The target is flagellar assembly factor FliW from Brevibacillus fluminis.

Target sequence: MGGGGSMLVQTPLFGEISIDREKVVTFQHGIPGFENEKQFVFLPMDDSLFTVMQSVTSSLHFIVVRPFQLFPDYDFEIPTSFVNQLEIKEPDEVVIYNIVVLHDDWKKSTVNMQAPIVINSRNGKGLQIVLNQYKIKQPLFPQSVQVKNG

Starting binder sequence: LPEVEVELEVEVLSSERIRARLRILEDDDDEEVELEGPIPKSSVPKTVLERALAEAEAEGRDSAEIRMRIGKGQLYSLIAAFFQSEDARRTVNQ

This is the structural model for those sequences.
Amino acid sequence: MGGGGSMLVQTPLFGEISIDREKVVTFQHGIPGFENEKQFVFLPMDDSLFTVMQSVTSSLHFIVVRPFQLFPDYDFEIPTSFVNQLEIKEPDEVVIYNIVVLHDDWKKSTVNMQAPIVINSRNGKGLQIVLNQYKIKQPLFPQSVQVKNG
Amino acid sequence: LPEVEVELEVEVLSSERIRARLRILEDDDDEEVELEGPIPKSSVPKTVLERALAEAEAEGRDSAEIRMRIGKGQLYSLIAAFFQSEDARRTVNQ
């Protein structure tokens, strides 16, 4: 019988919430810049494309998105060392999030495409990797795009 | 997330699609951006779609123009519907 049960998490955005312990994602070395933050939960926002990446031990949180919905050409290989660290065996185990910085003017909001958060959904292991070929401040909605269909 | 006031015009095209025009109010930017085009009903945040369609039905029309306050998350999902649609247009106005 696997270890289950609930835990209480204090969140700035939702107050105190009850979380299934199996939903906790463990970042063995934390997140760059926040190496002491090793446990997060991912809380989808209703009726929204956003998810909250919430620390279970502090008030730290990030707004994140699934990048492929907005950027279909976003394509990268996870370096073998990270595949091994995450114990990824099949591609369908992989979940990707990217951190968003929201601006009051939606046209100026950005997503960090250089540093996706990679999660093995089977075992709850996560880490943030760096892909130097992508932008840190990618506009969430590029302004010069027009879509035409005859 | 904080709320934003928008103006949304909706016209029913079929059981699965609407023509929508979105304008974000209280935007201080010198450039006015308007998002317009046919989009799938399924790509619109549920509560936003339901309210717009209810307004049209209450007036006995196939279309409605309404102002509403929506959460920023809903706003971004609605914007995404236009950017993901092959038929939609984004127009930058001054």

All structures and binding effects described here are computational inferences, not experimental observations.

How would you categorise the first trial, binder substitutions I79T/Q84I/E86R: affinity-enhancing, affinity-reducing or affinity-neutral?

Result: Strongly affinity-reducing, as predicted against the starting design, which remains the running best. Originally, I79 rests against the target's W106 and F141, and Q84 hydrogen-bonds to the backbone of target Q69. Threonine offers less nonpolar surface, and isoleucine's side chain cannot hydrogen-bond. Either could matter, but the variant cannot be placed reliably.

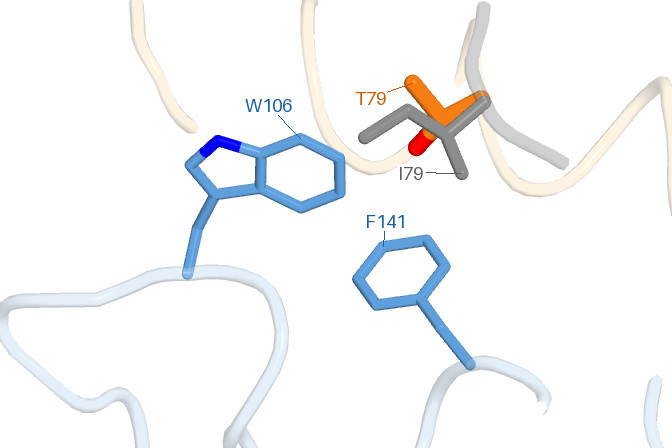
I79T beside target W106 and F141, with the old side chain gray, the new one orange and target residues blue. In every panel, a dashed line is a polar contact in that particular model; the text follows the consensus of the predictions, so the two can differ.

Does binding get worse or better with S77P/E86G/A88E?

Result: Much worse, the prediction says, with no dependable placement. Binder S77, in helix 2, hydrogen-bonds to the backbone of target L49. Proline removes that hydroxyl and may distort the helix. The other substitutions, though largely clear of the target, could also contribute.

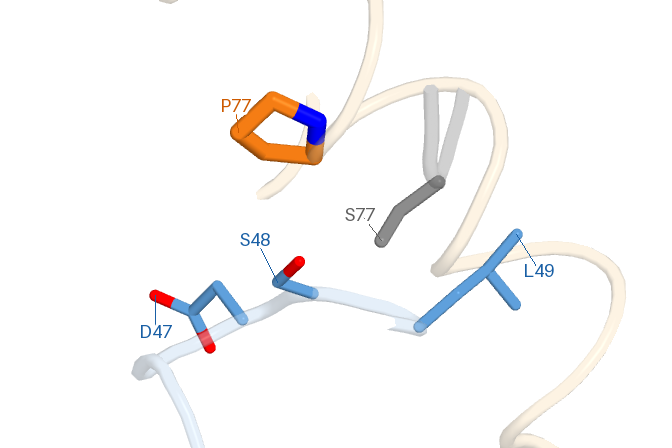
S77P beside target D47, S48 and L49.

Does K72I/Y76V/S85L improve binding?

Result: No, it makes predicted binding worse. Binder K72 gives up a salt bridge to target D104 and a hydrogen bond to H103's backbone, while isoleucine reaches target F50, L102 and W106. Replacing Y76 with the smaller valine loses target L102, W106 and a hydrogen bond to S109. Binder L85 finds new contacts, but these gains apparently do not compensate as the binder repositions.

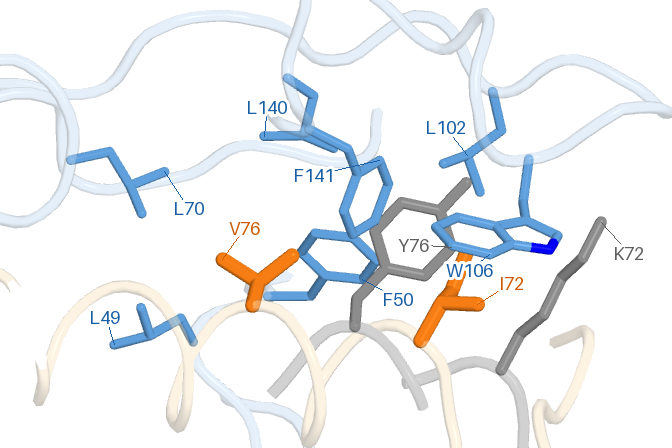
Y76V and K72I among target L49, F50, L102, W106 and F141.

What is the binding outcome of E31D/A80G/R90A?

Result: A predicted reduction. Binder A80 lies against target F141, which glycine only grazes. Losing that methyl group, and loosening helix 2, may outweigh the new backbone hydrogen bond between binder A90 and target Q146. Position 31 stays peripheral.

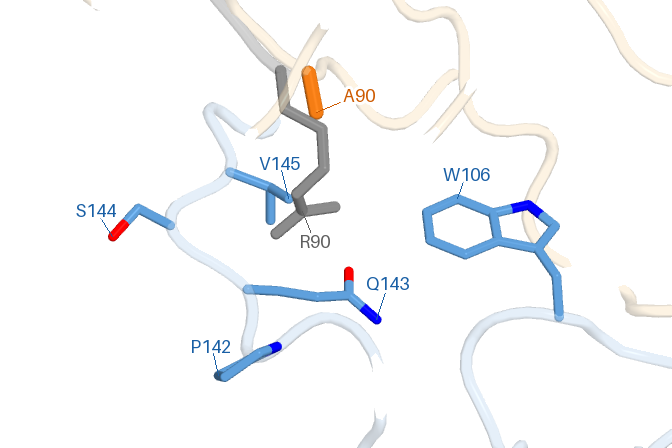
R90A near target P142, S144 and V145.

Is F83Q/R90L affinity-enhancing, affinity-reducing or affinity-neutral?

Result: Strongly affinity-reducing in the model, which finds no convincing arrangement. Binder F83 contacts the target's W106 and F141 rings, while R90 is marginal. Polar glutamine may be a poor replacement in this arrangement, though its effect is not isolated.

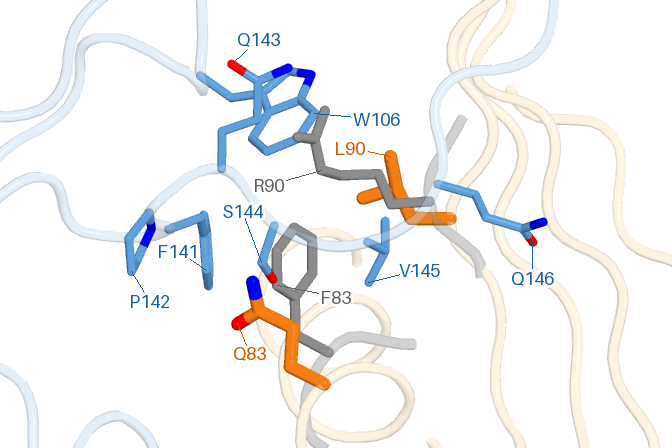
R90L and F83Q near target W106, F141, V145 and Q146.

Would you expect worse or better binding from P45K/K72Y/G73Y?

Result: Far worse, most likely, and the placement is uncertain. The substitutions replace binder P45, which touches target D47, and K72, with its polar bonds. Binder G73 sits beside the target's D47–F50 loop, where tyrosine may simply not fit.

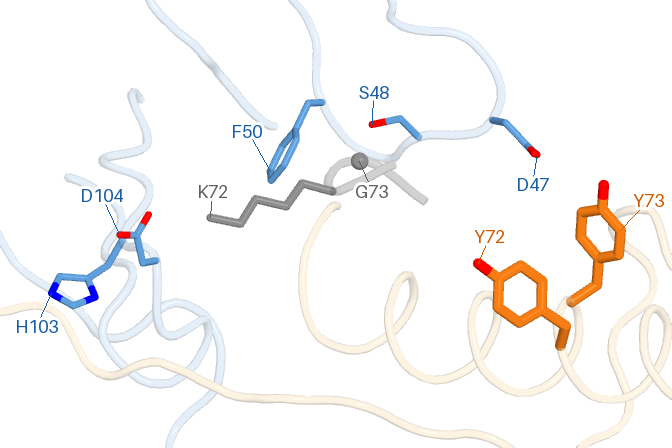
K72Y and G73Y, laid onto the earlier design's pose, near target D47, F50, H103 and D104.

Does I79M/Q84F/D87L improve binding?

Result: No, predicted binding weakens. Binder M79 keeps isoleucine's partners, target W106 and F141, and position 87 stays off the interface. F84 exchanges the hydrogen bond to target Q69 for contact with L70. That trade may be unfavorable, and binder I24 also loses target W106.

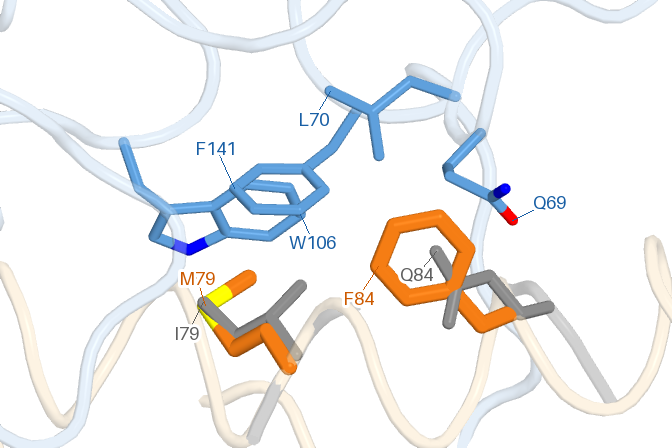
Q84F and I79M with target Q69, L70, W106 and F141.

What happens to binding with L1F/Y76L/F83H?

Result: A computed reduction. Binder F1 keeps target L102 but loses M45 and F50. L76 lacks tyrosine's reach to target L102, W106 and S109, and H83 leaves the W106 and F141 rings. The binder resettles, and the combined loss of nonpolar contact plausibly explains the decline.

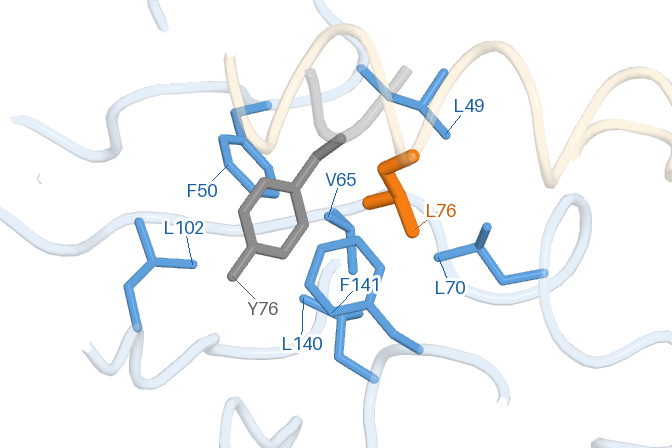
Y76L among target L49, F50, L70, L140 and F141.

Which category fits D28P/K72F/V92I: affinity-enhancing, affinity-reducing or affinity-neutral?

Result: Affinity-enhancing by prediction, so this becomes the running best. Binder F72 trades lysine's bonds to target H103 and D104 for a nonpolar patch formed by F50, L102, W106 and F141. The binder moves, bringing its L75 against target F141. Since P28 makes no lasting contact and I92 only brushes the target, F72 is the likeliest contributor, though untested alone. Burying a ring can be worth more than an exposed salt bridge.

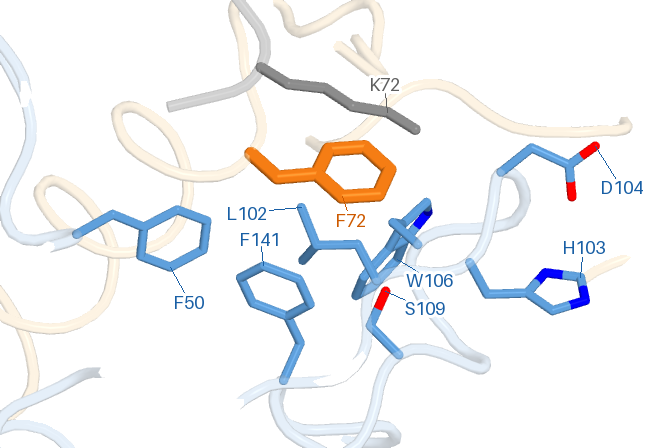
K72F among target F50, L102, H103, D104, W106 and F141.

With those substitutions carried forward, does P38S/F83T make binding worse or better?

Result: Better, most likely, and both join the running best. Binder position 38 remains off the interface. In the new arrangement, F83 meets target L70 instead of W106 and F141, and threonine keeps L70 while adding target P72. This changed setting may explain why a smaller, polar residue is now acceptable, whereas the Q83 and H83 variants lost ground.

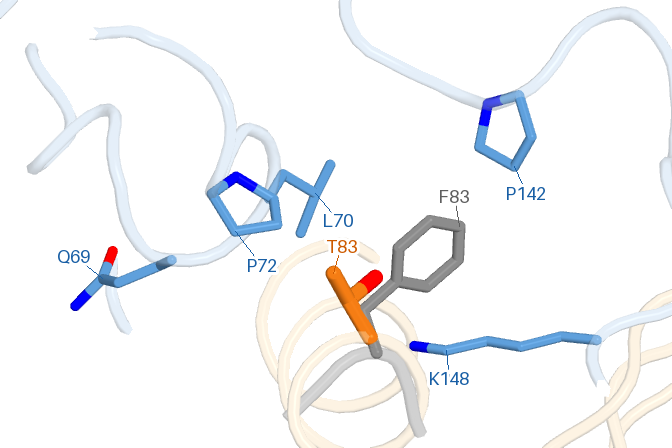
F83T near target Q69, L70 and P72.

Does F72H/S77T/S85G improve binding?

Result: No, it is predicted to be roughly neutral and is not kept. Binder H72 retains target W106 but exchanges F50 and F141 for D104. T77 preserves the hydrogen bond to target L49, and position 85 remains clear. As the binder adjusts, its G73 gains a backbone hydrogen bond with target L49, perhaps offsetting the losses.

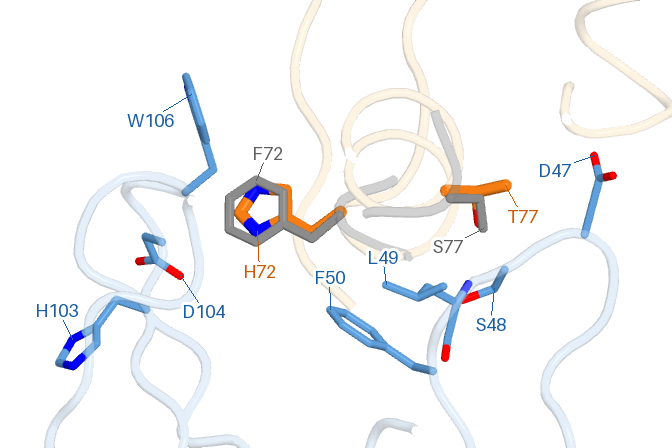
F72H and S77T near target L49, F50, D104 and W106.

What is the binding outcome of M68A/Y76L/S77R?

Result: A predicted improvement, giving a new running best. Binder L76 drops tyrosine's hydrogen bonds to target R66 and Q69 but keeps the nonpolar L49, L70, L140 and F141. R77 gives up serine's hydrogen bond and lies along target D47, S48 and L49. Its positive charge may suit this acidic loop, although no salt bridge is modelled. Position 68 stays off the interface, while repositioning brings binder L1 to target L13 and I63.

Y76L was earlier part of a weaker variant, so its value may depend on the accompanying residues, including F72.

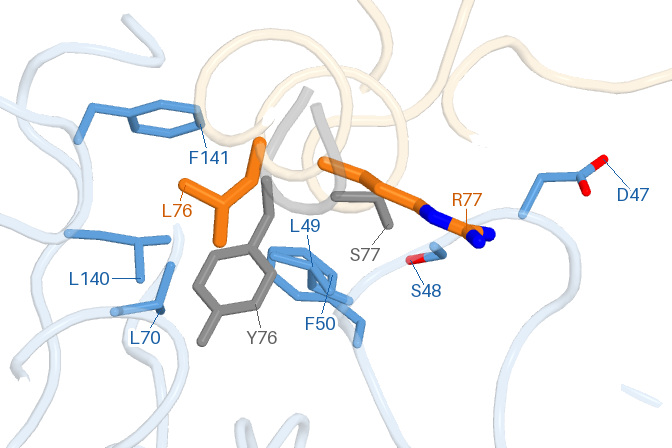
Y76L and S77R with target D47, S48, L49, L70, L140 and F141.

How would you classify V4Y/E32L/V33M: affinity-enhancing, affinity-reducing or affinity-neutral?

Result: Strongly affinity-reducing by computation, with no trustworthy complex. Binder V33 contacts target V145, V4 skims target W106, and E32 makes no regular contact. Both valines lie in strands, so larger replacements might disturb the sheet or crowd the interface, but the contacts cannot settle the cause.

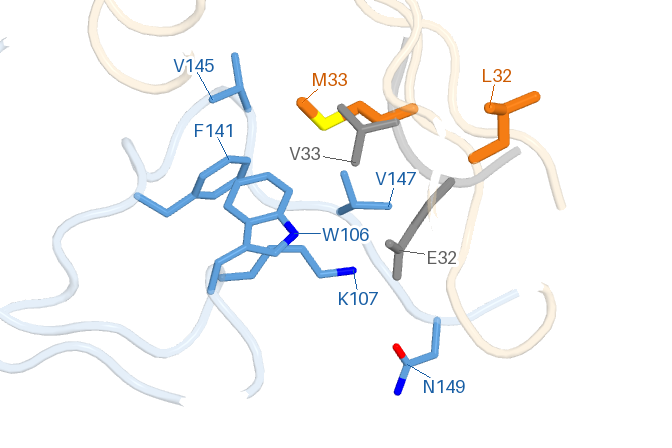
V33M and E32L near target W106, F141 and V145.

Is binding worse or better with P2Y/E32D?

Result: Most likely neither, so the running best stands. Binder Y2 keeps proline's contact with target L102 and adds H103, while position 32 stays away. Neighboring L1 loses target L13, M45 and I63, possibly cancelling the gain.

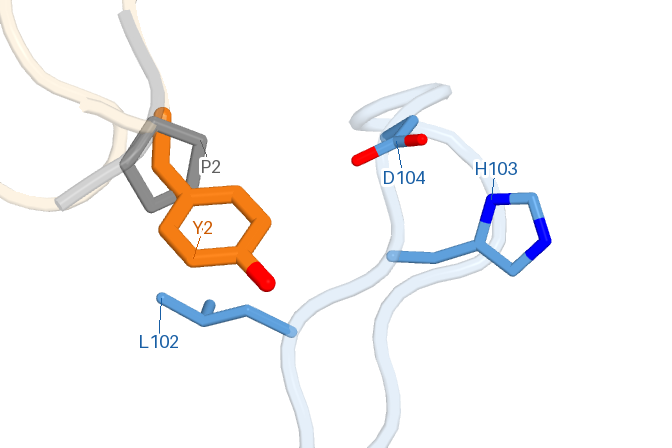
P2Y beside target L102, H103 and D104.

Does I24V/F72T/Q84I improve binding?

Result: No, modelled binding worsens. Binder V24 still meets target W106, and I84 sits closer against target Q69. T72 keeps target W106 but loses F50, and the displaced binder's L1 and P2 also lose contacts. The H72 variant lost F50 without a net penalty, so threonine's small size or these wider changes may matter more.

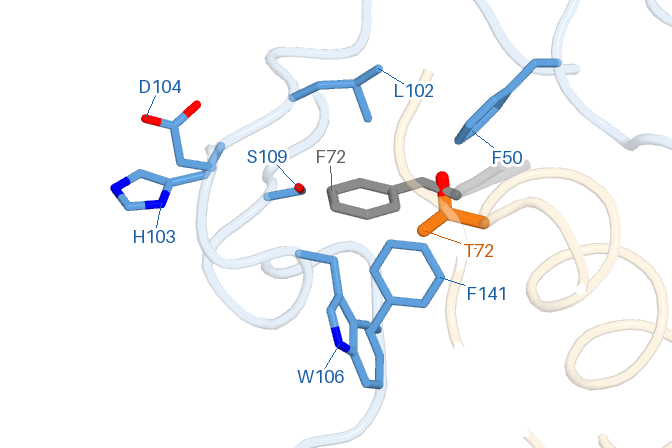
F72T among target F50, L102, W106 and F141.

The best design overall carries D28P/P38S/M68A/K72F/Y76L/S77R/F83T/V92I. It has a confidently modelled interface and is predicted to bind far better than the start.

Final binder sequence: LPEVEVELEVEVLSSERIRARLRILEDPDDEEVELEGSIPKSSVPKTVLERALAEAEAEGRDSAEIRARIGFGQLLRLIAAFTQSEDARRTINQ

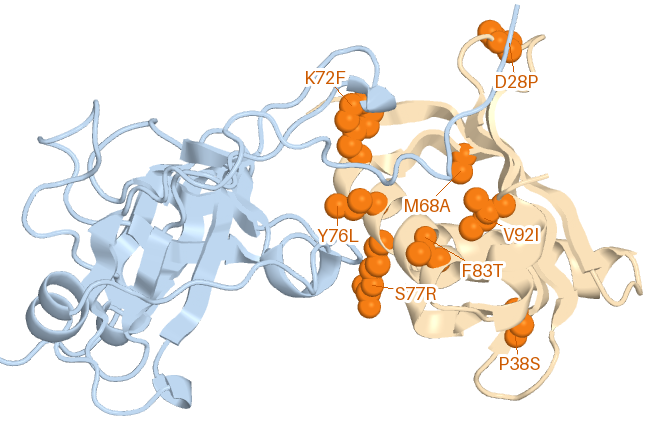
The final complex, with the target pale blue, the binder pale orange and side chains that differ from the start as orange spheres.

The predictions favor a binder whose helix 2 covers the target's hydrophobic surface. This means phenylalanine at binder position 72 against target F50 and W106 (histidine may be tolerated), aliphatic L75 and I79 against target W106 and F141, and, in this setting, L76 among target L49, L70, L140 and F141. Along the target's D47–L49 loop, they favor tiny G73, polar Q74 and long, basic R77. Nonpolar binder residues complete the rim: L1 by target L13, M45 and I63, P2 by L102, I24 by W106, and V33 and L35 by V145.

The predictions argue against proline or new glycine in helix 2, bulk at binder positions 4, 33 and 73, and threonine at 72 or 79. These substitutions all came in combinations, so each warning is tentative, and positions 76 and 83 suggest that preferences can change when the binder sits differently.